Shaping an antibody Fv against a CENP-V/GFA domain protein

A proline, set in a loop between an isoleucine and an aspartate, is the landmark of this site, which also takes in a short stretch of helix, several strands and other loops. The target is a CENP-V/GFA domain-containing protein from Hyphomicrobiales, and the sequence may represent only one of its domains.

Target: MTERIETAGCFCGAIRAECRGEPFWINYDHDDDCRRAIGGPLTVWIGYRPEQFNIVQGMVKTYSKTPGVVRSFCGRCGSSIGYHDDGIPDEQYLTIGFF

Starting Fv: VH: EVQLQQSGPELVQPGASVKISCKTSGYDITKYALHWVKQSHGKSLEWIGGIYLRRDKTSYKQSFKDKATLTVDKSSSTAYMELNSLTSEDSAVYYCATWRPRYWGQGTLVTVSA VL: DILLTQSPAILSVSPGERVSFSCRASQSVFLMLHWFQQRINGSPRLLIEYASNSASGIPSRFSGSGSGTDFTLTINSVESEDIADYYCQQAGNDPTTFGSGTKLEIK

A model of the two together, with the target as the first chain:
Amino acid sequence: MTERIETAGCFCGAIRAECRGEPFWINYDHDDDCRRAIGGPLTVWIGYRPEQFNIVQGMVKTYSKTPGVVRSFCGRCGSSIGYHDDGIPDEQYLTIGFF
Amino acid sequence: EVQLQQSGPELVQPGASVKISCKTSGYDITKYALHWVKQSHGKSLEWIGGIYLRRDKTSYKQSFKDKATLTVDKSSSTAYMELNSLTSEDSAVYYCATWRPRYWGQGTLVTVSA
Amino acid sequence: DILLTQSPAILSVSPGERVSFSCRASQSVFLMLHWFQQRINGSPRLLIEYASNSASGIPSRFSGSGSGTDFTLTINSVESEDIADYYCQQAGNDPTTFGSGTKLEIK
């Protein structure tokens, strides 16, 4: 039985990714740090286990304001990709706009 | 500057317990994961467990669940690991580390004598 | 638990040579892979975080690449101070795990 593969990418196309299977969570986020990081009034986070998610093209850049929390983005175009908290390592969150 | 200062070496007898301290400074211990890592002589690093107070979470590697107990004293910014029922297999250097981990303590040598 | 396999176990190179360390994960960890250096009698030192980002204060000769399951640490011109053990660590799955290590020797 073949898992569904969802594709994703940044605005300029330099970063391409694939997600296998179903996300474990979808959530709206209005937090101030999130709004400032993505430049919008909110984001929808799509939660995957790290083994479901793979970058297939390009090099992702990261930034960490709060120690232990890292946000990822495209270094060429600035598209927000996701965030990860090292206290909950099994949860990789991606912006809905990445898809 | 972030610093982690561990308690000194321990020479203990089999069956005893030991409590290792890790005093943190230069950051807020309540906001970062604090990890404990074992390194037996000549061997790789092995994660024991971690405390992440921001999420009210304490996690242990399965093989250490009955061996190690992790606690934090917030008022002194000090993390502790207690190892019980010591055997010669527990002889190792034990590190505390914080962040992902970015900062490591100097290590605490525990020697379990025969 | 995610197994991290580092190869080779020992690298012997001459000063100034380019050297690469391999770390393979038993399942994808996305970018949640970090590289550490441990000199004899020292604590581990973070070199590369999130597969490719140099930690603060790390010499530019160190670089990292990869994602998913295959990761590489590279020293583009080895110096004698680089004699150490090198470990990868995954932080993308619980429990976090370390690789078996690669020892760098200078001929």
């Amino acid at each position: 039985m073949t898992e569904r593969i969802e594709t994703a990418g940044c605005f300029c196309g330099a970063i391409r990714a694939e997600c296998r299977g179903e996300p474990f969570w979808i959530n709206y986020d209005h937090d101030d740090d999130c709004r400032r990081a993505i430049g919008g009034p909110l984001t929808v986070w799509i939660g995957y286990r790290p083994e479901q998610f793979n970058i297939v093209q390009g090099m992702v850049k990261t930034y960490s304001k709060t120690p232990g929390v890292v946000r990822s983005f495209c270094g060429r175009c600035g598209s927000s990709i996701g965030y990860h908290d090292d206290g909950i390592p099994d949860e990789q969150y991606l912006t809905i706009g990445f898809f | 500057e972030v610093q982690l200062q561990q308690s000194g070496p321990e020479l203990v007898q089999p069956g005893a317990s030991v409590k290792i301290s890790c005093k943190t400074s230069g950051y807020d211990i309540t906001k970062y994961a604090l990890h404990w890592v074992k390194q037996s002589h000549g061997k790789s690093l092995e994660w024991i467990g971690g405390i992440y107070l921001r999420r009210d979470k304490t996690s242990y590697k399965q093989s250490f669940k009955d061996k190690a107990t992790l606690t934090v004293d917030k008022s002194s910014s000090t993390a502790y690991m207690e190892l019980n029922s010591l055997t010669s297999e527990d002889s190792a250097v034990y590190y505390c580390a914080t962040w992902r981990p970015r900062y490591w303590g100097q290590g605490t040598l525990v020697t379990v004598s025969a | 638990d995610i197994l991290l396999t580092q190869s080779p176990a020992i690298l012997s190179v001459s000063p100034g040579e380019r050297v690469s360390f391999s770390c393979r994960a038993s399942q994808s960890v996305f970018l949640m892979l970090h590289w550490f250096q441990q000199r004899i009698n020292g604590s581990p030192r973070l070199l590369i975080e999130y597969a490719s980002n140099s930690a603060s204060g790390i010499p530019s000769r160190f670089s990292g690449s990869g994602s998913g399951t295959d990761f590489t640490l590279t020293i583009n011109s080895v110096e004698s101070e680089d004699i150490a053990d090198y470990y990868c660590q995954q932080a993308g799955n619980d429990p976090t795990t370390f690789g078996s290590g690669t020892k760098l020797e200078i001929k």

Every structure and binding effect here comes from computation, not measurement. Binder residues are marked HC or LC for heavy or light chain, unmarked residues are the target's, and numbering runs sequentially along each chain. Each mutant is built on, and compared with, the best design so far, which we call the template.

1. Once LC V29I and LC A91G are made, the predicted interaction is strengthened. The starting Fv has no convincing placement on the target, but this mutant does. LC I29, in CDR-L1, makes no lasting contact, and LC G91, in CDR-L3, only brushes H84 and P89. The benefit may come indirectly through loop shape, and neither swap can be credited alone. Both enter the template.

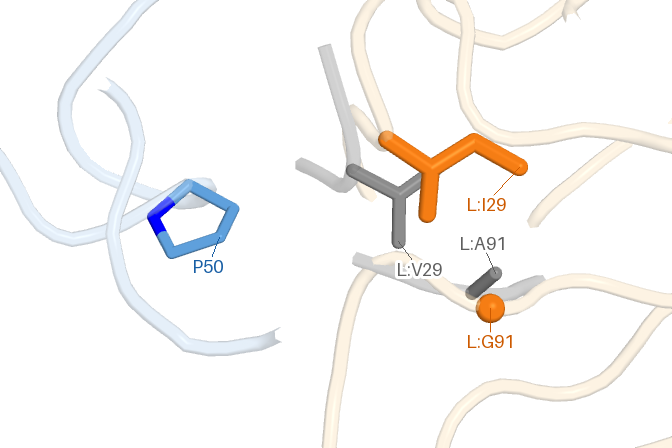
LC A91G and LC V29I are shown near P50, with old side chains gray, new ones orange and target residues blue. Here and below, any dashes link polar atoms that lie close in one sampled model; the description keeps to bonds found in a majority of the models.

2. Against the template, LC M32I with LC G92A likely loses heavily on binding. LC M32 rests against the strand residues V70 and H84, while LC G92 grazes P50, P89 and D90. The mutant cannot be placed reliably. A branched isoleucine may fit less well than flexible methionine, or the glycine may have no room for a methyl group.

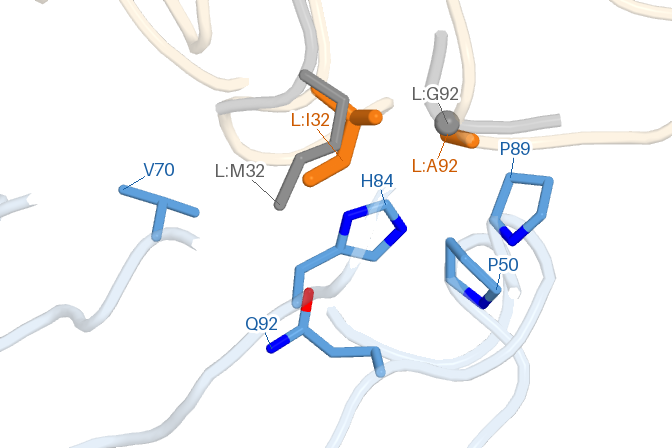
LC G92A and LC M32I appear with P50, V70, H84, P89 and Q92.

3. The mutant carrying LC Y50P and LC D94N loses a great deal of predicted strength. In the template, LC Y50 of CDR-L2 covers V70 and LC D94 is just within reach of P89. No dependable pose survives. Trading an aromatic ring for a backbone-constraining proline looks the harsher change, though the pair does not isolate it.

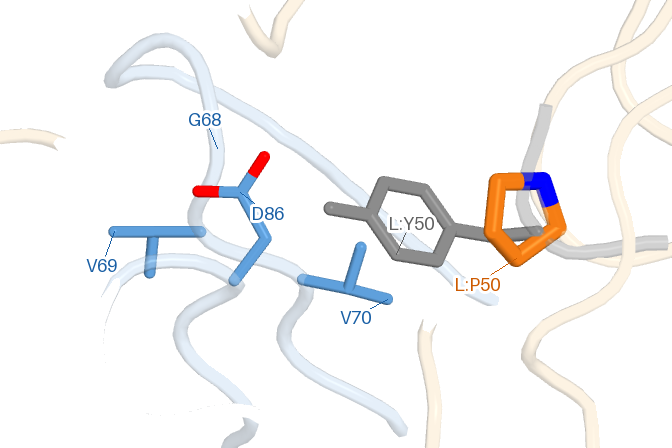
LC Y50P is drawn with G68, V69, V70 and D86.

4. With HC R55Y and LC M32I, predicted affinity is about maintained. HC R55, in CDR-H2, has no stable partner, whereas the tyrosine hydrogen-bonds to D85 and lies along G87 and I88. LC I32 keeps H84 but gives up V70, and LC L31 picks up T62. Gains and losses may cancel, and the template stays. That isoleucine is tolerated here casts some suspicion on LC G92A in mutant 2.

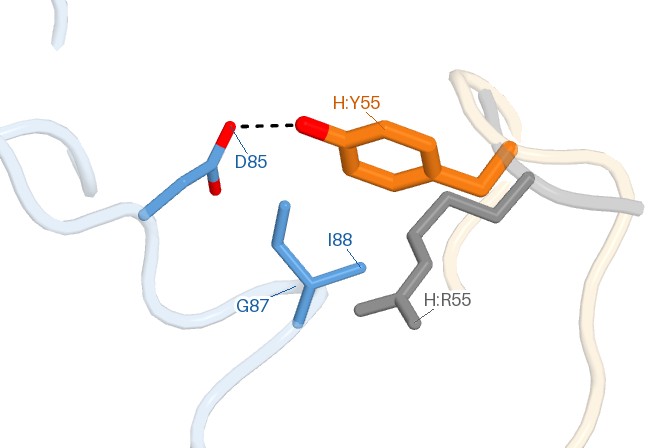
HC R55Y is shown beside D85, G87 and I88, with the old binder overlaid on the new pose.

5. Here LC L31Y with LC N53P lowers predicted binding. The leucine makes a nonpolar contact with V60, and the asparagine a hydrogen bond to T62. The mutant has no well-defined pose. Proline cannot supply that side-chain bond and tyrosine may be too bulky beside V60, so either could be responsible.

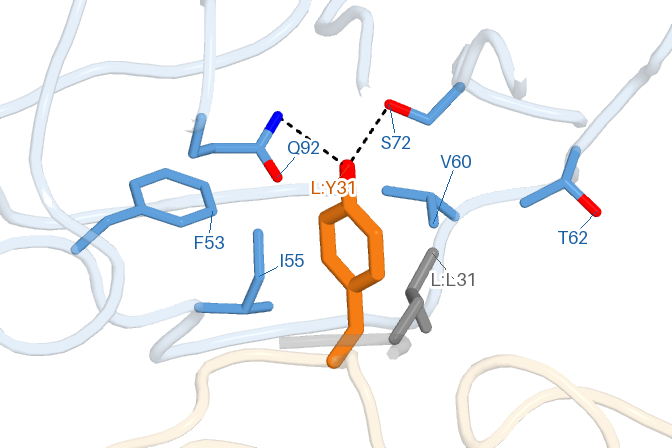
LC L31Y appears with F53, I55, V60, T62, S72 and Q92.

6. With HC W99R in place, the modelled interaction is undermined. The tryptophan, in CDR-H3, lies against P67, and with arginine the Fv finds no settled position. A proline ring offers a nonpolar surface, which a long, charged side chain probably matches poorly.

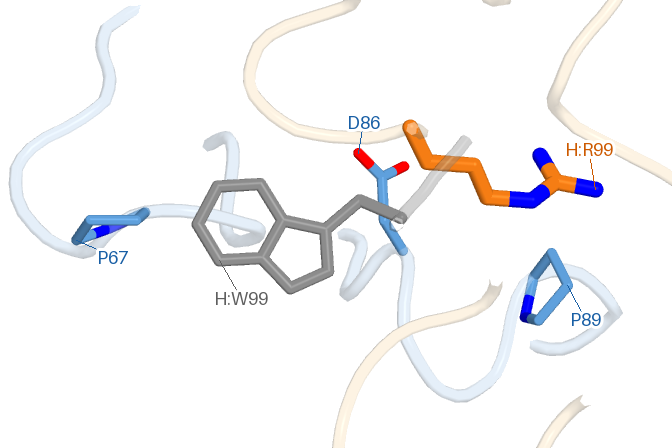
HC W99R is drawn with P67, D86 and P89.

7. LC L31G together with LC N53T likely falls far behind the template on binding, and the pose becomes uncertain. Glycine leaves no side chain to meet V60. Threonine can hydrogen-bond, but is shorter than asparagine and may not reach T62. As in mutant 5, the two effects cannot be separated.

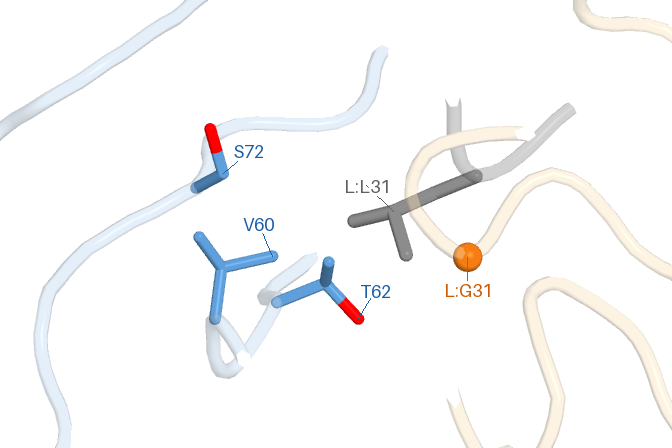
LC L31G is shown with V60, T62 and S72.

8. The LC N53L and LC G92Y mutant is predicted to be much weaker than the template, and has no credible placement. Leucine is roughly the size of asparagine but lacks a polar group for T62. The tyrosine, meanwhile, puts a large ring where glycine sits near P50, P89 and D90, and may crowd them.

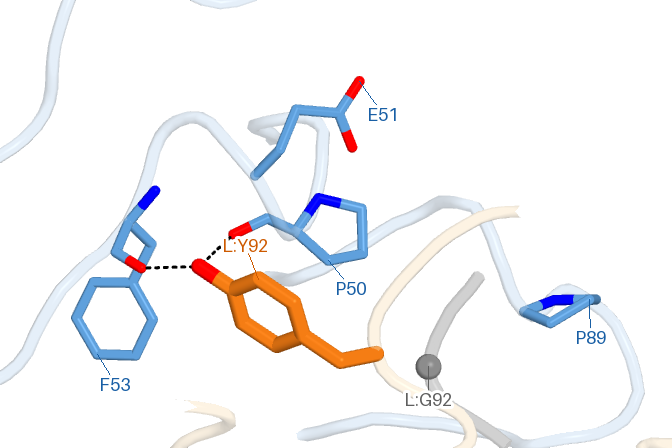
LC G92Y appears with P50, E51, F53 and P89.

9. For LC M32F, predicted affinity worsens. This swap tests the methionine alone, and the pose that sets it against V70 and H84 is no longer reliable. Phenylalanine is also hydrophobic, so the likely problem is shape: a rigid ring cannot bend to fit as methionine can.

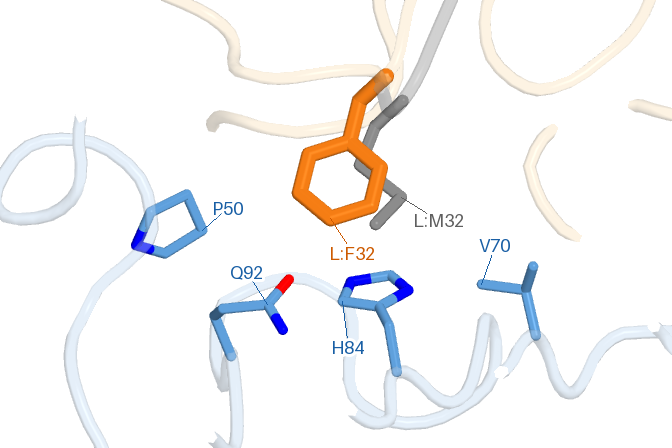
LC M32F is drawn with P50, V70, H84 and Q92.

10. Here LC Y50F lowers predicted binding sharply, leaving no trustworthy pose. The ring that meets V70 is retained and only the hydroxyl goes. That group evidently matters to the prediction, but it has no steady hydrogen bond to the target in the template, so the contacts do not explain the loss.

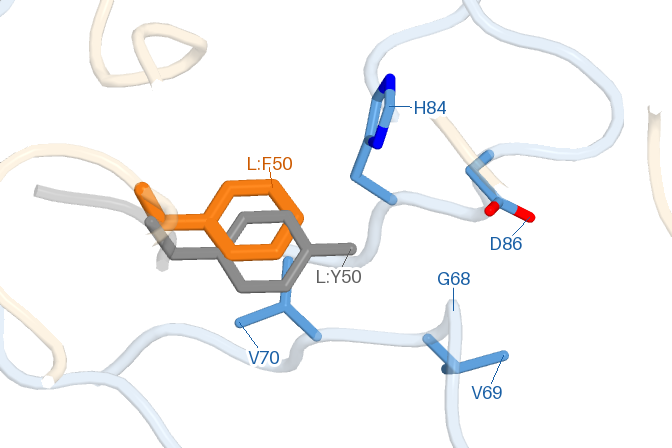
LC Y50F is shown with G68, V69, V70, H84 and D86.

11. Once LC N53Y is made, the predicted interaction is severely undermined and the pose is in doubt. This time the asparagine is changed alone. With proline, threonine and leucine also appearing in weaker mutants, the simplest reading is that its compact amide has the right reach and geometry for T62.

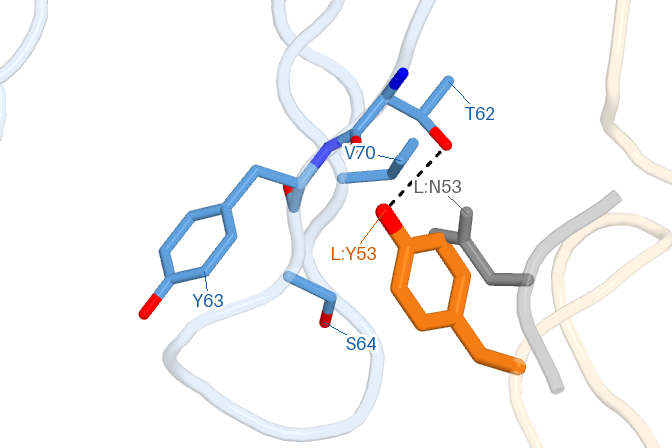
LC N53Y appears with T62, Y63, S64 and V70.

12. Against the template, LC D94Y likely wins on binding. The aspartate only skims P89, whereas the tyrosine spreads over I88, P89 and D90 and hydrogen-bonds to the backbone of G87. Its neighbour LC N93 gains contact with P50 and D90. A ring with a polar tip seems well suited to this loop, and removing a negative charge near D90 may also help. The swap joins the template.

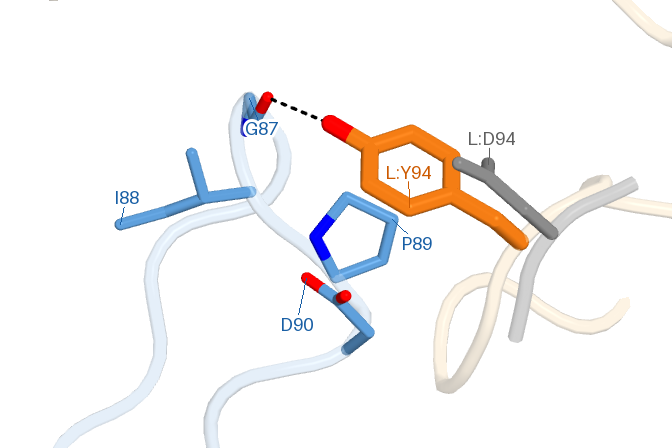
LC D94Y is drawn with G87, I88, P89 and D90.

13. The HC R55N mutant loses predicted strength. In the current template the arginine forms a salt bridge with D85 and leans on I88, but the shorter, neutral asparagine holds neither. HC Y52 also lets go of D85, and HC Y32 of P67. HC R100 and HC R102 form new salt bridges to D85 and D86 respectively, which apparently do not make up the difference.

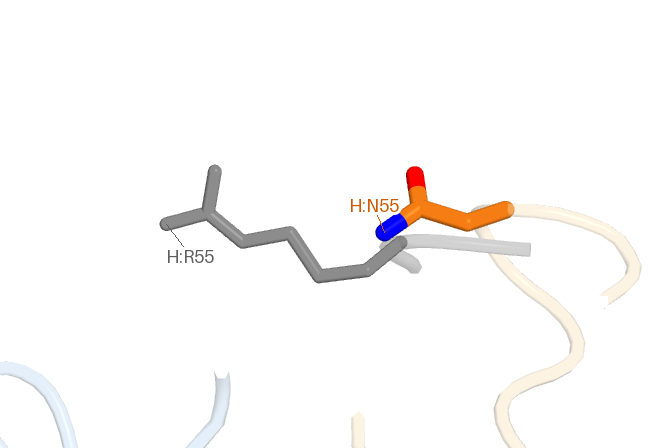
HC R55N is shown with the old binder overlaid on the new pose, and no target residue near enough to draw.

14. With LC N93K, predicted affinity drops. The asparagine nestles against P50 and D90 and hydrogen-bonds to E51 in the helix. Lysine might seem a natural partner for that glutamate, yet it makes only glancing contact with E51 and N54, and the pose shifts. The HC Y52 and HC Y32 contacts lost in mutant 13 go again, despite the same new salt bridges and a bond from LC Y50 to the G68 backbone.

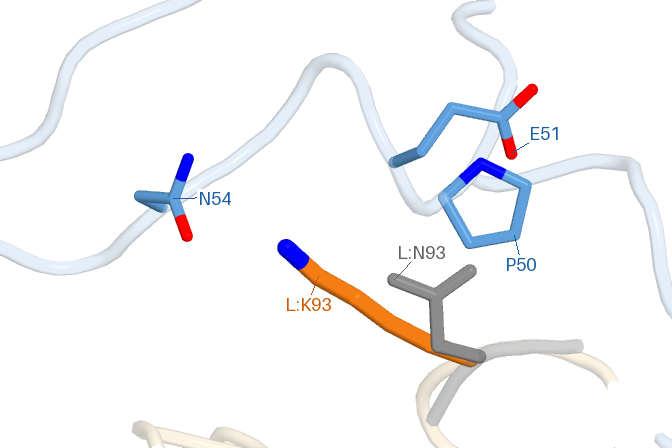
LC N93K appears with P50, E51 and N54, with the old binder overlaid on the new pose.

15. Here HC W99P with LC T96L raises predicted binding. The proline keeps the P67 contact and adds G68, while the leucine reaches P89, where threonine had no stable contact. HC Y27 gains P67, HC Y32 gains T66, and HC R100 hydrogen-bonds to S64. Salt bridges from HC R55 to D85 and HC R100 to D86 are lost, suggesting that close fit outweighs them. Both swaps enter the template, their separate shares unknown.

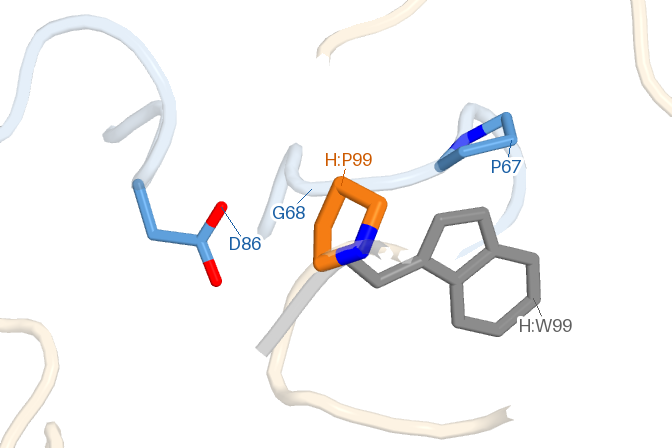
HC W99P is drawn with P67, G68 and D86.

16. With HC Y32W and LC N93Q made, the modelled interaction is greatly weakened. The tryptophan, in CDR-H1, keeps T66 and P67 and adds V69, but the longer glutamine loses P50 and the hydrogen bond to E51. HC P99 trades P67 for D86, HC R100 loses its backbone bond to D86, and LC F30 leaves V60, although LC Y50 gains a bond to D86. Either enlargement could be unseating the interface.

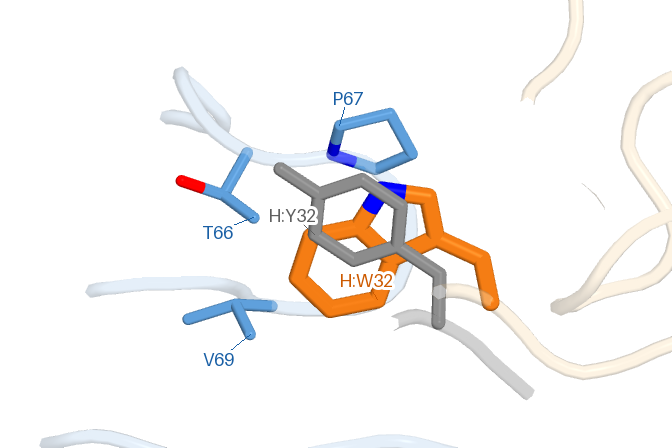
HC Y32W is shown with T66, P67 and V69.

17. On the present template, HC R55Y with LC M32I likely loses badly on binding. The tyrosine replaces a loosely engaged arginine and meets I88, but without the D85 hydrogen bond of mutant 4. The isoleucine exchanges V70 for P50 while keeping H84. LC Y50 gains a bond to H84, but LC F30 loses V60 and S72, and LC N93 loses P50. This same pair tied earlier, so its effect depends on the surrounding residues.

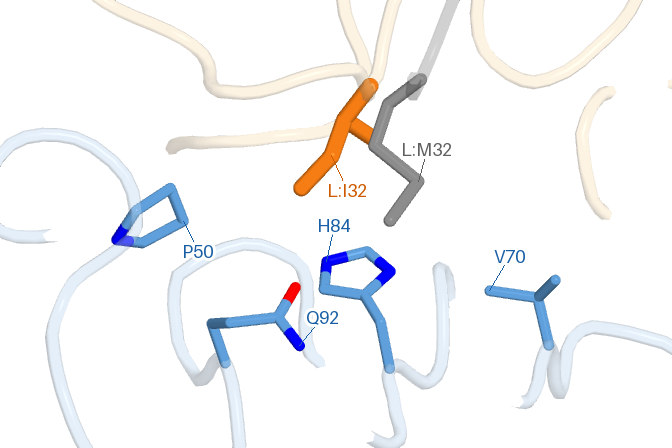
LC M32I appears with P50, V70, H84 and Q92.

The best design overall is mutant 15, which carries LC V29I, LC A91G, LC D94Y, LC T96L and HC W99P. It is predicted to bind far better than the starting Fv, with moderate confidence in the interface.

Final Fv: VH: EVQLQQSGPELVQPGASVKISCKTSGYDITKYALHWVKQSHGKSLEWIGGIYLRRDKTSYKQSFKDKATLTVDKSSSTAYMELNSLTSEDSAVYYCATPRPRYWGQGTLVTVSA VL: DILLTQSPAILSVSPGERVSFSCRASQSIFLMLHWFQQRINGSPRLLIEYASNSASGIPSRFSGSGSGTDFTLTINSVESEDIADYYCQQGGNYPLTFGSGTKLEIK

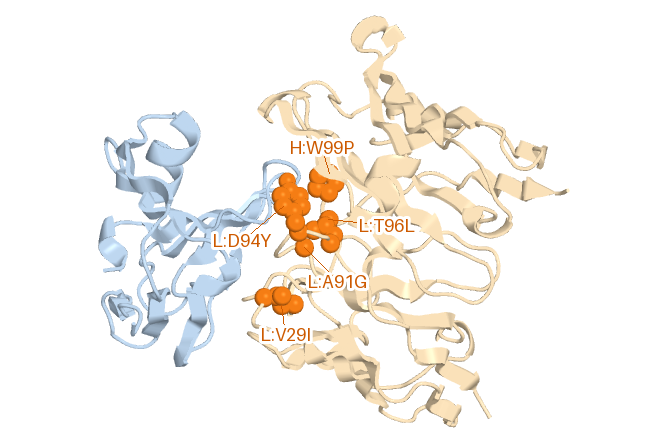
The final complex has the target in pale blue, the binder in pale orange, and side chains that differ from the start as orange spheres.

The predictions favor close, largely nonpolar cover for the two proline-bearing loops. Around P89 that means a tyrosine at LC 94, which also bonds to the G87 backbone, with leucine at LC 96 and HC K57 against I88. Around P67 it means HC P99, flanked by HC Y27 and HC Y32. Across the strands and V60, they favor flexible LC M32 and LC Y50, hydroxyl included, on V70, with LC L31 on V60 and LC F30 spanning F53, I55, V60 and S72.

The favored polar contacts are mostly specific hydrogen bonds: asparagines at LC 53 and LC 93 for T62 and E51, HC Y52 for D85, HC R100 for S64 and D86, and LC S28 for N54. The predictions argue against replacing either asparagine, putting a ring at LC 32, placing arginine at HC 99 or shortening HC R55 to asparagine. Glycine looks safest at LC 92, though it is never changed alone. Although the site is acidic, new salt bridges do not predict stronger binding when they come at the expense of the existing fit.